The target is acyl carrier protein from Gammaproteobacteria.

Target sequence: MTISFENLQGDLAEILDVKVTEVTADTELTGSEHWDSFAMLSAVALVTQYTEKQVTLGDLSHLATINDFISLLKKLKES

Starting nanobody (VHH) sequence: QVQLVESGGGLVQPGRSLRLSCAASGYTRRIVVAAWYRQAPGKQRELVASIILRSGINYADSVKGRFTISRDNGKNTVYLQMNSLKPEDTAVYYCNVLLGVYWGQGTQVTVSS

Predicted structure:
């Protein structure tokens, strides 16, 4: 699977429980009410799907924006 | 408090179909990560089907082509459509949400003549 905002936008909208049109690469994660433990657990599954690697909630709880999440995926896939 | 309630199990003859449902209560988000497991007597519990977001659907080899996992976001419900049932499918079926965080109590499926 190719890691890109375009490929992830729909899944991230489902994780955040928002409309797809509200999701951009600059969308806030940390500090948003939508980035709670349910969202982060769902994101753990998404990380495993794209990279075959596991992360912790701690790894995800400090991400500021969706662009930071995408960067994490790219880093994990290359390691 | 989140509760998962499975339904749709029963006793059926080989070759018949059943549809299992897993309804979540107290869960205020969309169900986007879910799975069905089963456990037969004397065996370890095994993954049957999983659904992760829009494209992450997987099946155990023993059920591919016969079983279908799906979800209904409007009802907070996950389904397992089980077609062409075999005696080997006899087990208690468990619904799981959020990577093992929430489990139902199980529903018995018995396939016998």
């Amino acid at each position: 699977m190719t890691i890109s905002f375009e490929n992830l936008q729909g899944d991230l909208a489902e994780i955040l429980d928002v409309k797809v049109t509200e999701v951009t690469a600059d969308t806030e994660l940390t500090g948003s009410e939508h980035w709670d433990s349910f969202a982060m657990l769902s994101a753990v599954a998404l990380v495993t799907q794209y990279t075959e690697k596991q992360v912790t909630l701690g790894d995800l709880s400090h991400l500021a924006t969706i662009n930071d999440f995408i960067s994490l995926l790219k880093k994990l896939k290359e390691s | 408090q989140v509760q998962l309630v499975e339904s749709g199990g029963g006793l059926v003859q080989p070759g018949r179909s059943l549809r299992l449902s897993c309804a979540a209560s107290g869960y205020t988000r969309r169900i986007v990560v879910a799975a069905w497991y089963r456990q037969a007597p004397g065996k370890q519990r095994e993954l049957v089907a999983s659904i992760i977001l829009r494209s992450g659907i997987n099946y155990a080899d023993s059920v591919k082509g016969r079983f279908t996992i799906s979800r209904d976001n409007g009802k907070n419900t996950v389904y397992l459509q089980m077609n062409s049932l075999k005696p080997e499918d006899t087990a208690v079926y468990y619904c799981n949400v959020l990577l093992g965080v929430y489990w139902g109590q199980g529903t018995q499926v018995t396939v016998s003549s």

All structures and binding effects here are computed rather than measured, and may be mistaken.

## Variant 1: V32->F and L98->F

This variant's affinity probably sinks far below that of the starting design, the first baseline. Binder V32 in CDR1 rests against target E14, and binder L98 in CDR3 against target F38 and L41. The variant has no reliable docked structure, so contacts cannot show whether either larger side chain is responsible. The baseline stays.

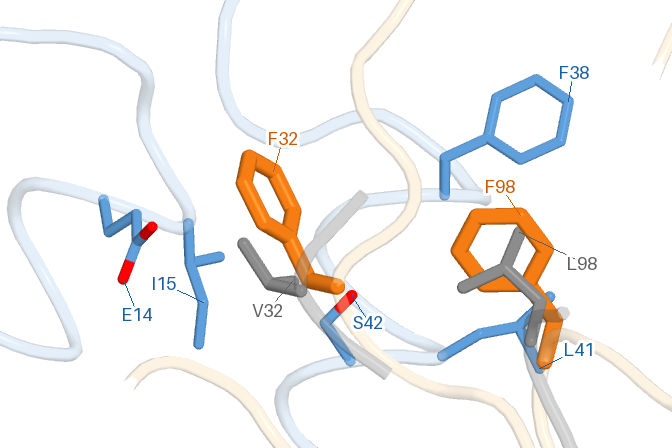
V32->F and L98->F near target E14, I15, F38 and L41, with old side chains in gray, new ones in orange and target residues in blue. These views use one predicted model apiece and draw its polar contacts as dashes; some don't hold up in repeat predictions, and the text doesn't count them.

## Variant 2: L53->H and G56->Q

With these CDR2 mutations, interaction with the target is predicted to be strongly disfavored. Binder L53 contacts target D11, I15 and L46, while binder G56 only grazes target Q49. A polar ring may fit poorly in the leucine's place, but the new pose is uncertain and the two effects cannot be separated. Neither mutation is kept.

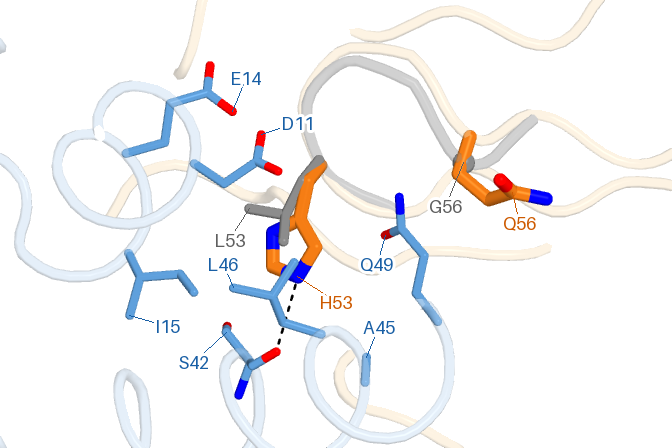
L53->H and G56->Q with target D11, I15, L46 and Q49.

## Variant 3: V33->P and L53->F

Modelled engagement of the target wanes sharply. In the baseline, binder V33 lies against S42 and A45 on a target helix. Proline could distort the end of CDR1, and phenylalanine could crowd position 53, though there is no dependable pose to check either idea. Both are dropped.

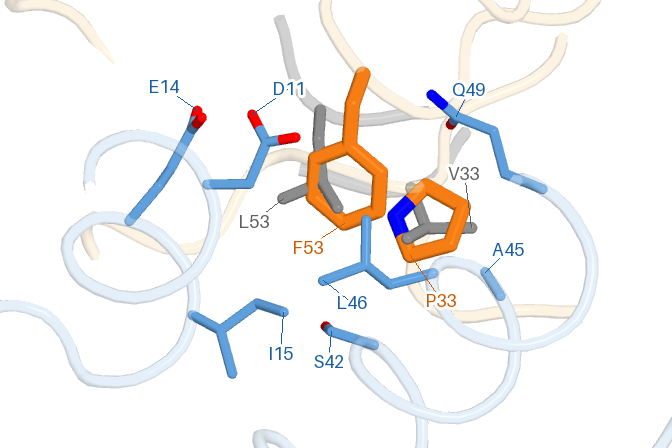
V33->P and L53->F with target D11, I15, S42, A45 and L46.

## Variant 4: V32->F and R54->M

All told, this variant is expected to bind much more weakly. Binder R54 in CDR2 leans on target G10 and forms a backbone hydrogen bond to target D11. Methionine removes a positive charge near that acidic residue, but the complex cannot be placed with confidence, leaving the cause open. The starting design remains the baseline.

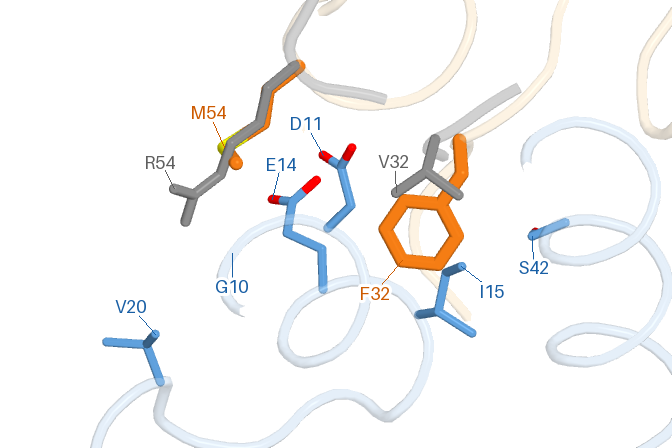
V32->F and R54->M with target G10, D11, E14 and I15.

## Variant 5: L53->G and Y102->F

Affinity probably rises far above the baseline. Glycine gives up the leucine's packing and only brushes target D11 and E14, but other binder residues gain contacts: V32 with target I15, I52 with target L46, and L98 with target S42. In CDR3, F102 sits against target F38 as the tyrosine did, while binder R29 loses its contact with that ring.

Removing the leucine may let the loops settle closer to the target helices, although the loss of the tyrosine hydroxyl could also contribute. Both mutations enter the new baseline.

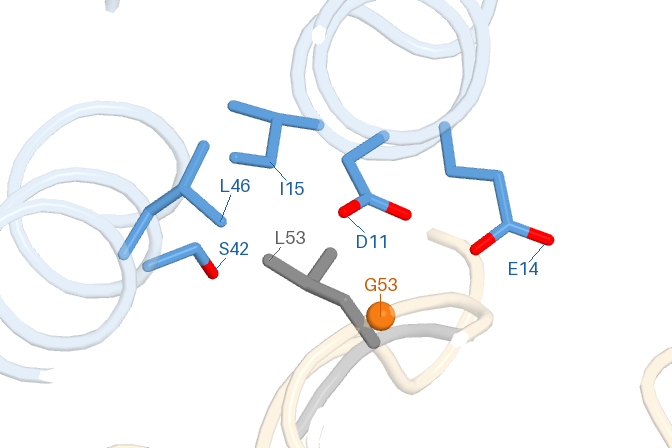
L53->G with target D11, E14, I15, S42 and L46.

## Variant 6: Y27->P and R30->K

Under this CDR1 pair, the computed interaction is heavily disfavored. Baseline R30 forms a salt bridge with target D17, lies along target E14, and hydrogen bonds to the target backbone at A13 and V18. Lysine keeps the charge yet hardly reaches D17, suggesting that arginine's length and branched hydrogen-bonding group matter.

Proline also removes the contact of binder Y27 with target F38, and binder L98 leaves target S42, so either mutation could be costly. The baseline holds.

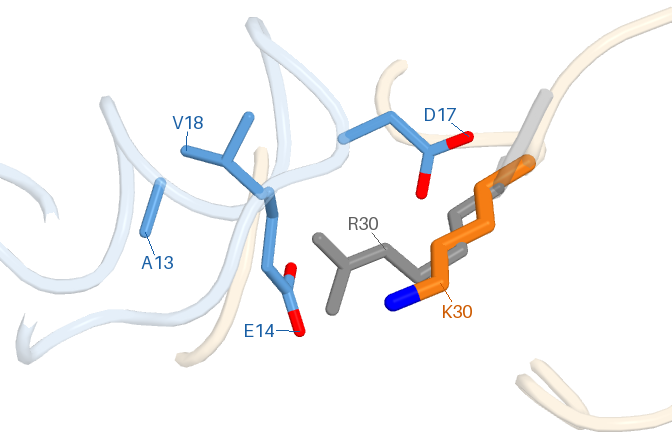
R30->K with target A13, E14, D17 and V18.

## Variant 7: R30->Y and G56->N

Predicted engagement falls steeply. Binder Y30 makes only a glancing contact with target D17, without the salt bridge or backbone hydrogen bonds. Binder N56 now rests against target Q49, which glycine scarcely met, but the losses at position 30 seem to outweigh this. Neither mutation carries forward.

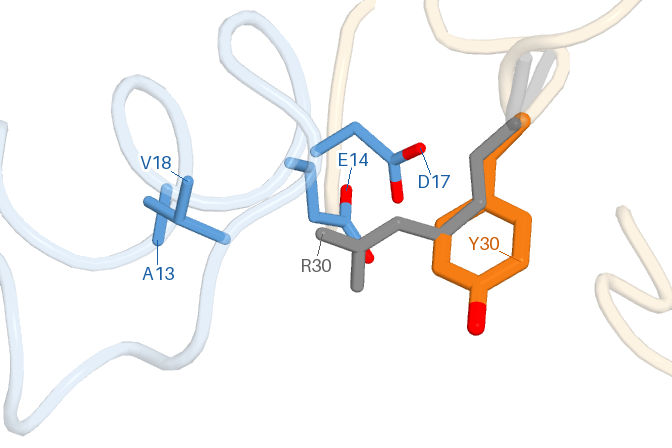
R30->Y beside target A13, E14, D17 and V18.

## Variant 8: R30->H and L98->I

Overall, the variant is modelled to bind far more weakly. Histidine, shorter than arginine and mostly uncharged, only skims target E14 and D17. Binder I98 retains target F38 and L41 but loses S42. The missing arginine is again a plausible cause, though isoleucine may add to the loss. Both are discarded.

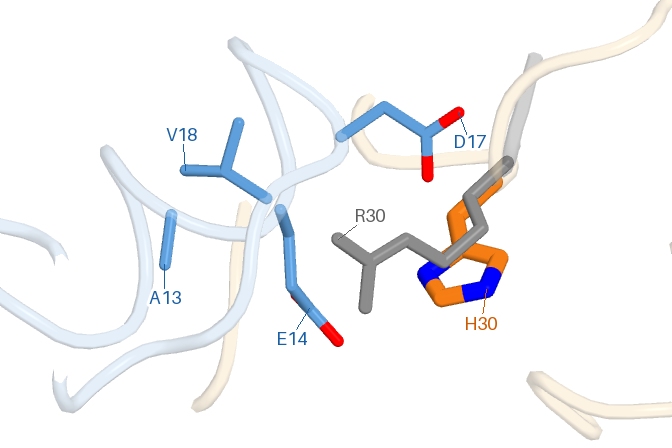
R30->H near target A13, E14, D17 and V18.

## Variant 9: R29->E and F102->L

The variant's affinity probably drops far below the baseline. Binder R29 in CDR1 forms a salt bridge with target D36 and hydrogen bonds to the target backbone at I15 and H34. Glutamate would likely be repelled by D36, and leucine at 102 removes an aromatic partner for target F38. No trustworthy pose emerges, so both explanations are tentative. The baseline is unchanged.

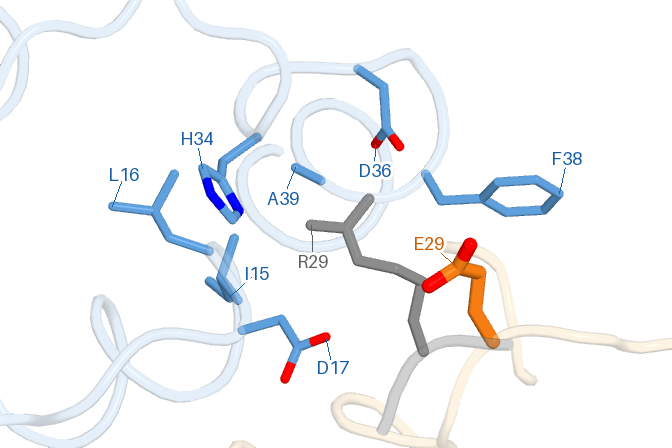
R29->E with target I15, D17, H34, D36 and F38.

## Variant 10: R30->G and S55->T

With these mutations, interaction is expected to be disfavored. Binder G30 has no side chain to sustain the arginine's polar bonds and keeps only a faint contact with target D17. In CDR2, T55 stays at the margin like serine, brushing target M1 and Q49 but no longer D11. The contacts do not explain why the drop is smaller than in the earlier R30 variants. Neither mutation is retained.

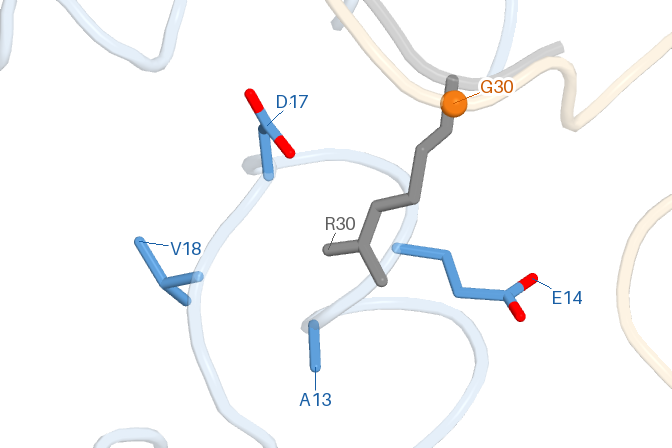
R30->G with target A13, E14, D17 and V18.

## Variant 11: V32->I and R54->I

Computed engagement weakens greatly. Binder I32 still meets target E14 and I15. Binder I54 lies against target G10 and D11 and preserves the backbone hydrogen bond. Elsewhere, binder R30 loses its hydrogen bond to target A13, but these modest changes do not readily explain so large a decline. The baseline stands.

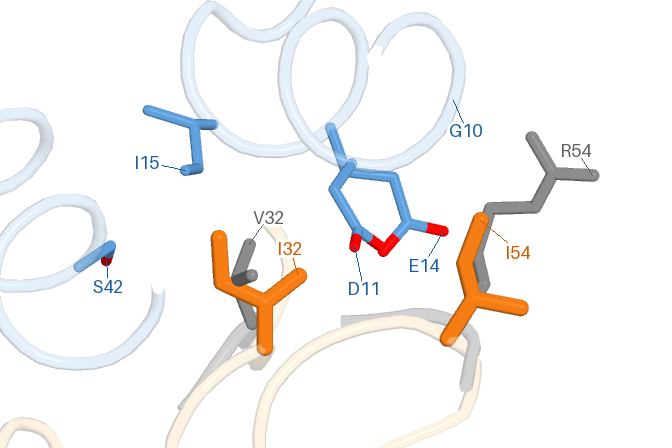
V32->I and R54->I with target G10, D11, E14 and I15.

## Variant 12: V32->F and S55->R

On balance, this variant is predicted to bind more strongly. Where valine reached only target E14 and I15, the F32 ring also spans target D11, S42 and L46. Binder R55 extends to target M1 and N7 and hydrogen bonds to the N7 backbone. In exchange, binder V33 loses target S42 and binder I52 loses target L46. Either mutation may supply the gain, and both join the baseline.

V32->F also appears in variants 1 and 4, where binder L53 is still present. That leucine contacts target D11, I15 and L46 in the starting design, so its removal may have opened room for the ring. The partner mutations differ too, so this remains an inference.

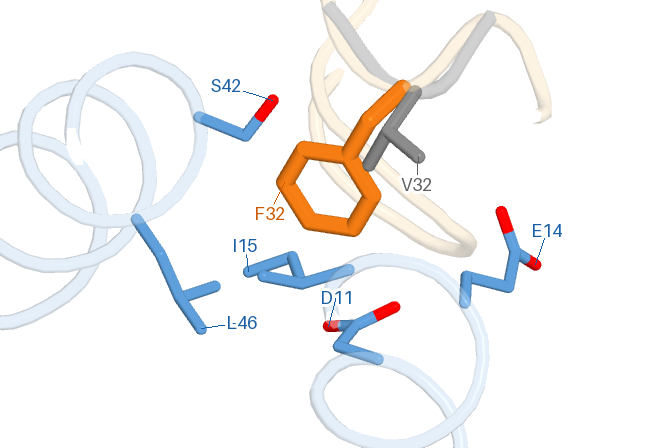
V32->F with target D11, E14, I15, S42 and L46.

## Variant 13: G56->Q and L98->R

Affinity probably ends up far below the baseline. Binder L98 covers the nonpolar target residues F38 and L41, where a charged arginine would be hard to bury. G56->Q, also present in variant 2, adds bulk near target Q49 and may restrict the loop. Without a credible pose, neither can be singled out. Both are set aside.

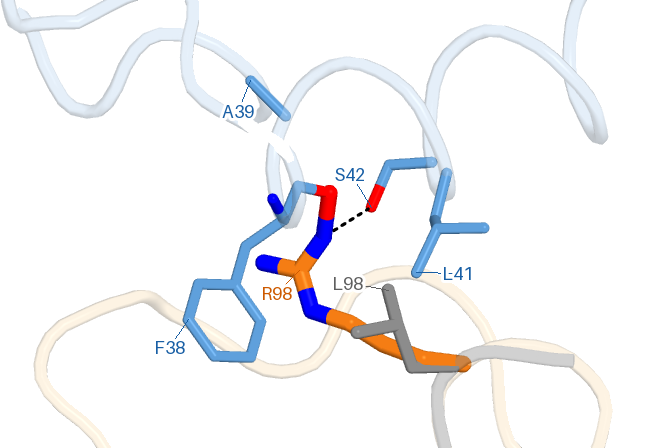
L98->R with target F38, A39, L41 and S42.

## Variant 14: Y27->F and L99->P

Under this pair, the modelled interaction is strongly disfavored. Binder F27 keeps its contact with target F38. In CDR3, however, P99 gives up the leucine's hold on target V44 and A45 and just grazes L41. Binder V33 also loses target A45, and binder R29 loses target D17. Proline is the likelier cause, since it may both remove hydrophobic packing and reshape the loop. The baseline stays.

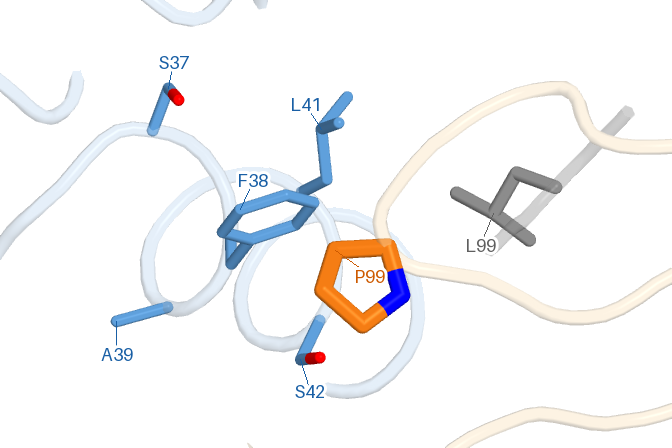
L99->P, with the old binder laid onto the new pose, near target F38, L41 and S42.

## Variant 15: I52->T and R54->M

Predicted engagement persists essentially unchanged. In CDR2, the smaller T52 keeps target A45 and loses Q49. Binder M54 reproduces the arginine's contacts with target G10 and D11, including the backbone hydrogen bond, so a positive charge appears unnecessary here. With no clear gain, neither mutation is adopted.

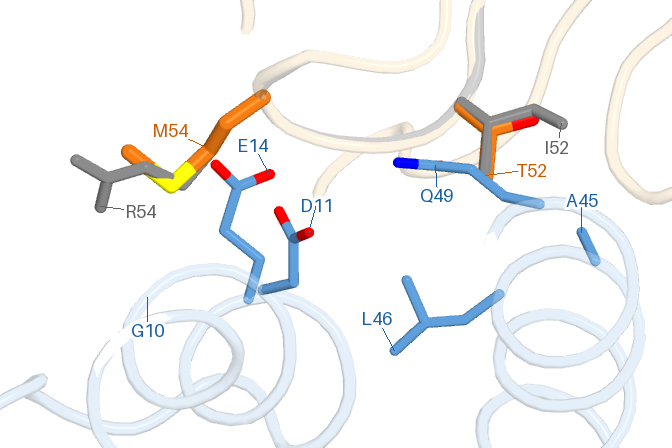
I52->T and R54->M with target G10, D11, A45 and Q49.

## Variant 16: I52->T and L98->F

All told, this variant is expected to bind about as well as the baseline. Binder T52 again keeps only target A45, and binder F98 covers target F38 and L41 as leucine did. Binder V2 gains target F38, and binder V101 gains target L41. Binder R30 switches its salt bridge from target D17 to E14 and loses its hydrogen bonds to the target backbone. These gains and losses may cancel, and the mutations are not kept.

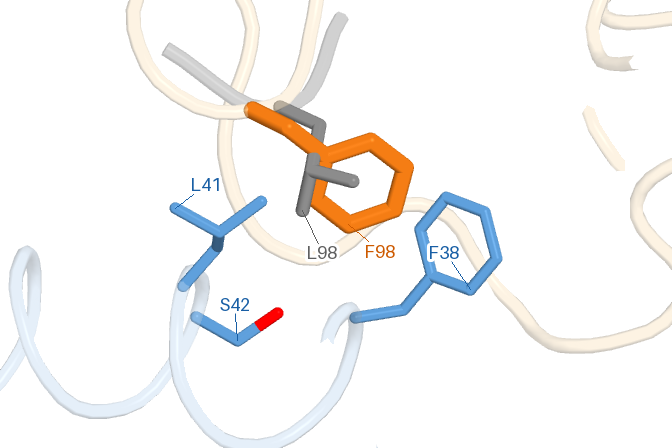
L98->F with target F38, L41 and S42.

## Final design

The best design is variant 12, carrying V32->F, L53->G, S55->R and Y102->F. Its predicted binding is far better than that of the start, and its interface is modelled with confidence.

Final sequence: QVQLVESGGGLVQPGRSLRLSCAASGYTRRIFVAAWYRQAPGKQRELVASIIGRRGINYADSVKGRFTISRDNGKNTVYLQMNSLKPEDTAVYYCNVLLGVFWGQGTQVTVSS

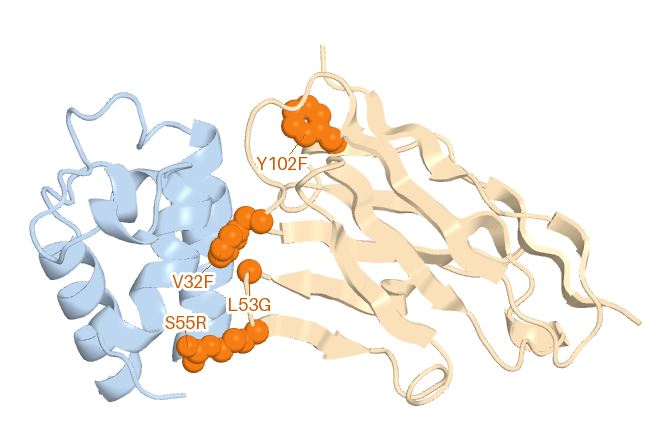
The whole final complex, with the target in pale blue, the binder in pale orange and side chains that differ from the start as orange spheres.

The predictions favor arginines at binder positions 29 and 30, which pair with target D36 and D17 and hydrogen bond to the nearby backbone. Framework R71 adds a salt bridge to target E14. The target's nonpolar patch is best matched by binder aromatics at 27 and 102 against F38, leucine or phenylalanine at 98 against F38 and L41, and leucine at 99 against V44 and A45. Binder V33 and I52 also cover target A45.

The models prefer phenylalanine at binder position 32 alongside glycine at 53, with arginine at 55 reaching the target's N-terminal region. Threonine at 52 and methionine at 54 are tolerated. Although every mutation is tested in a pair, the predictions argue against replacing R29 or R30, placing a ring at 53, enlarging G56, putting a charge at 98, or introducing proline at 27, 33 or 99.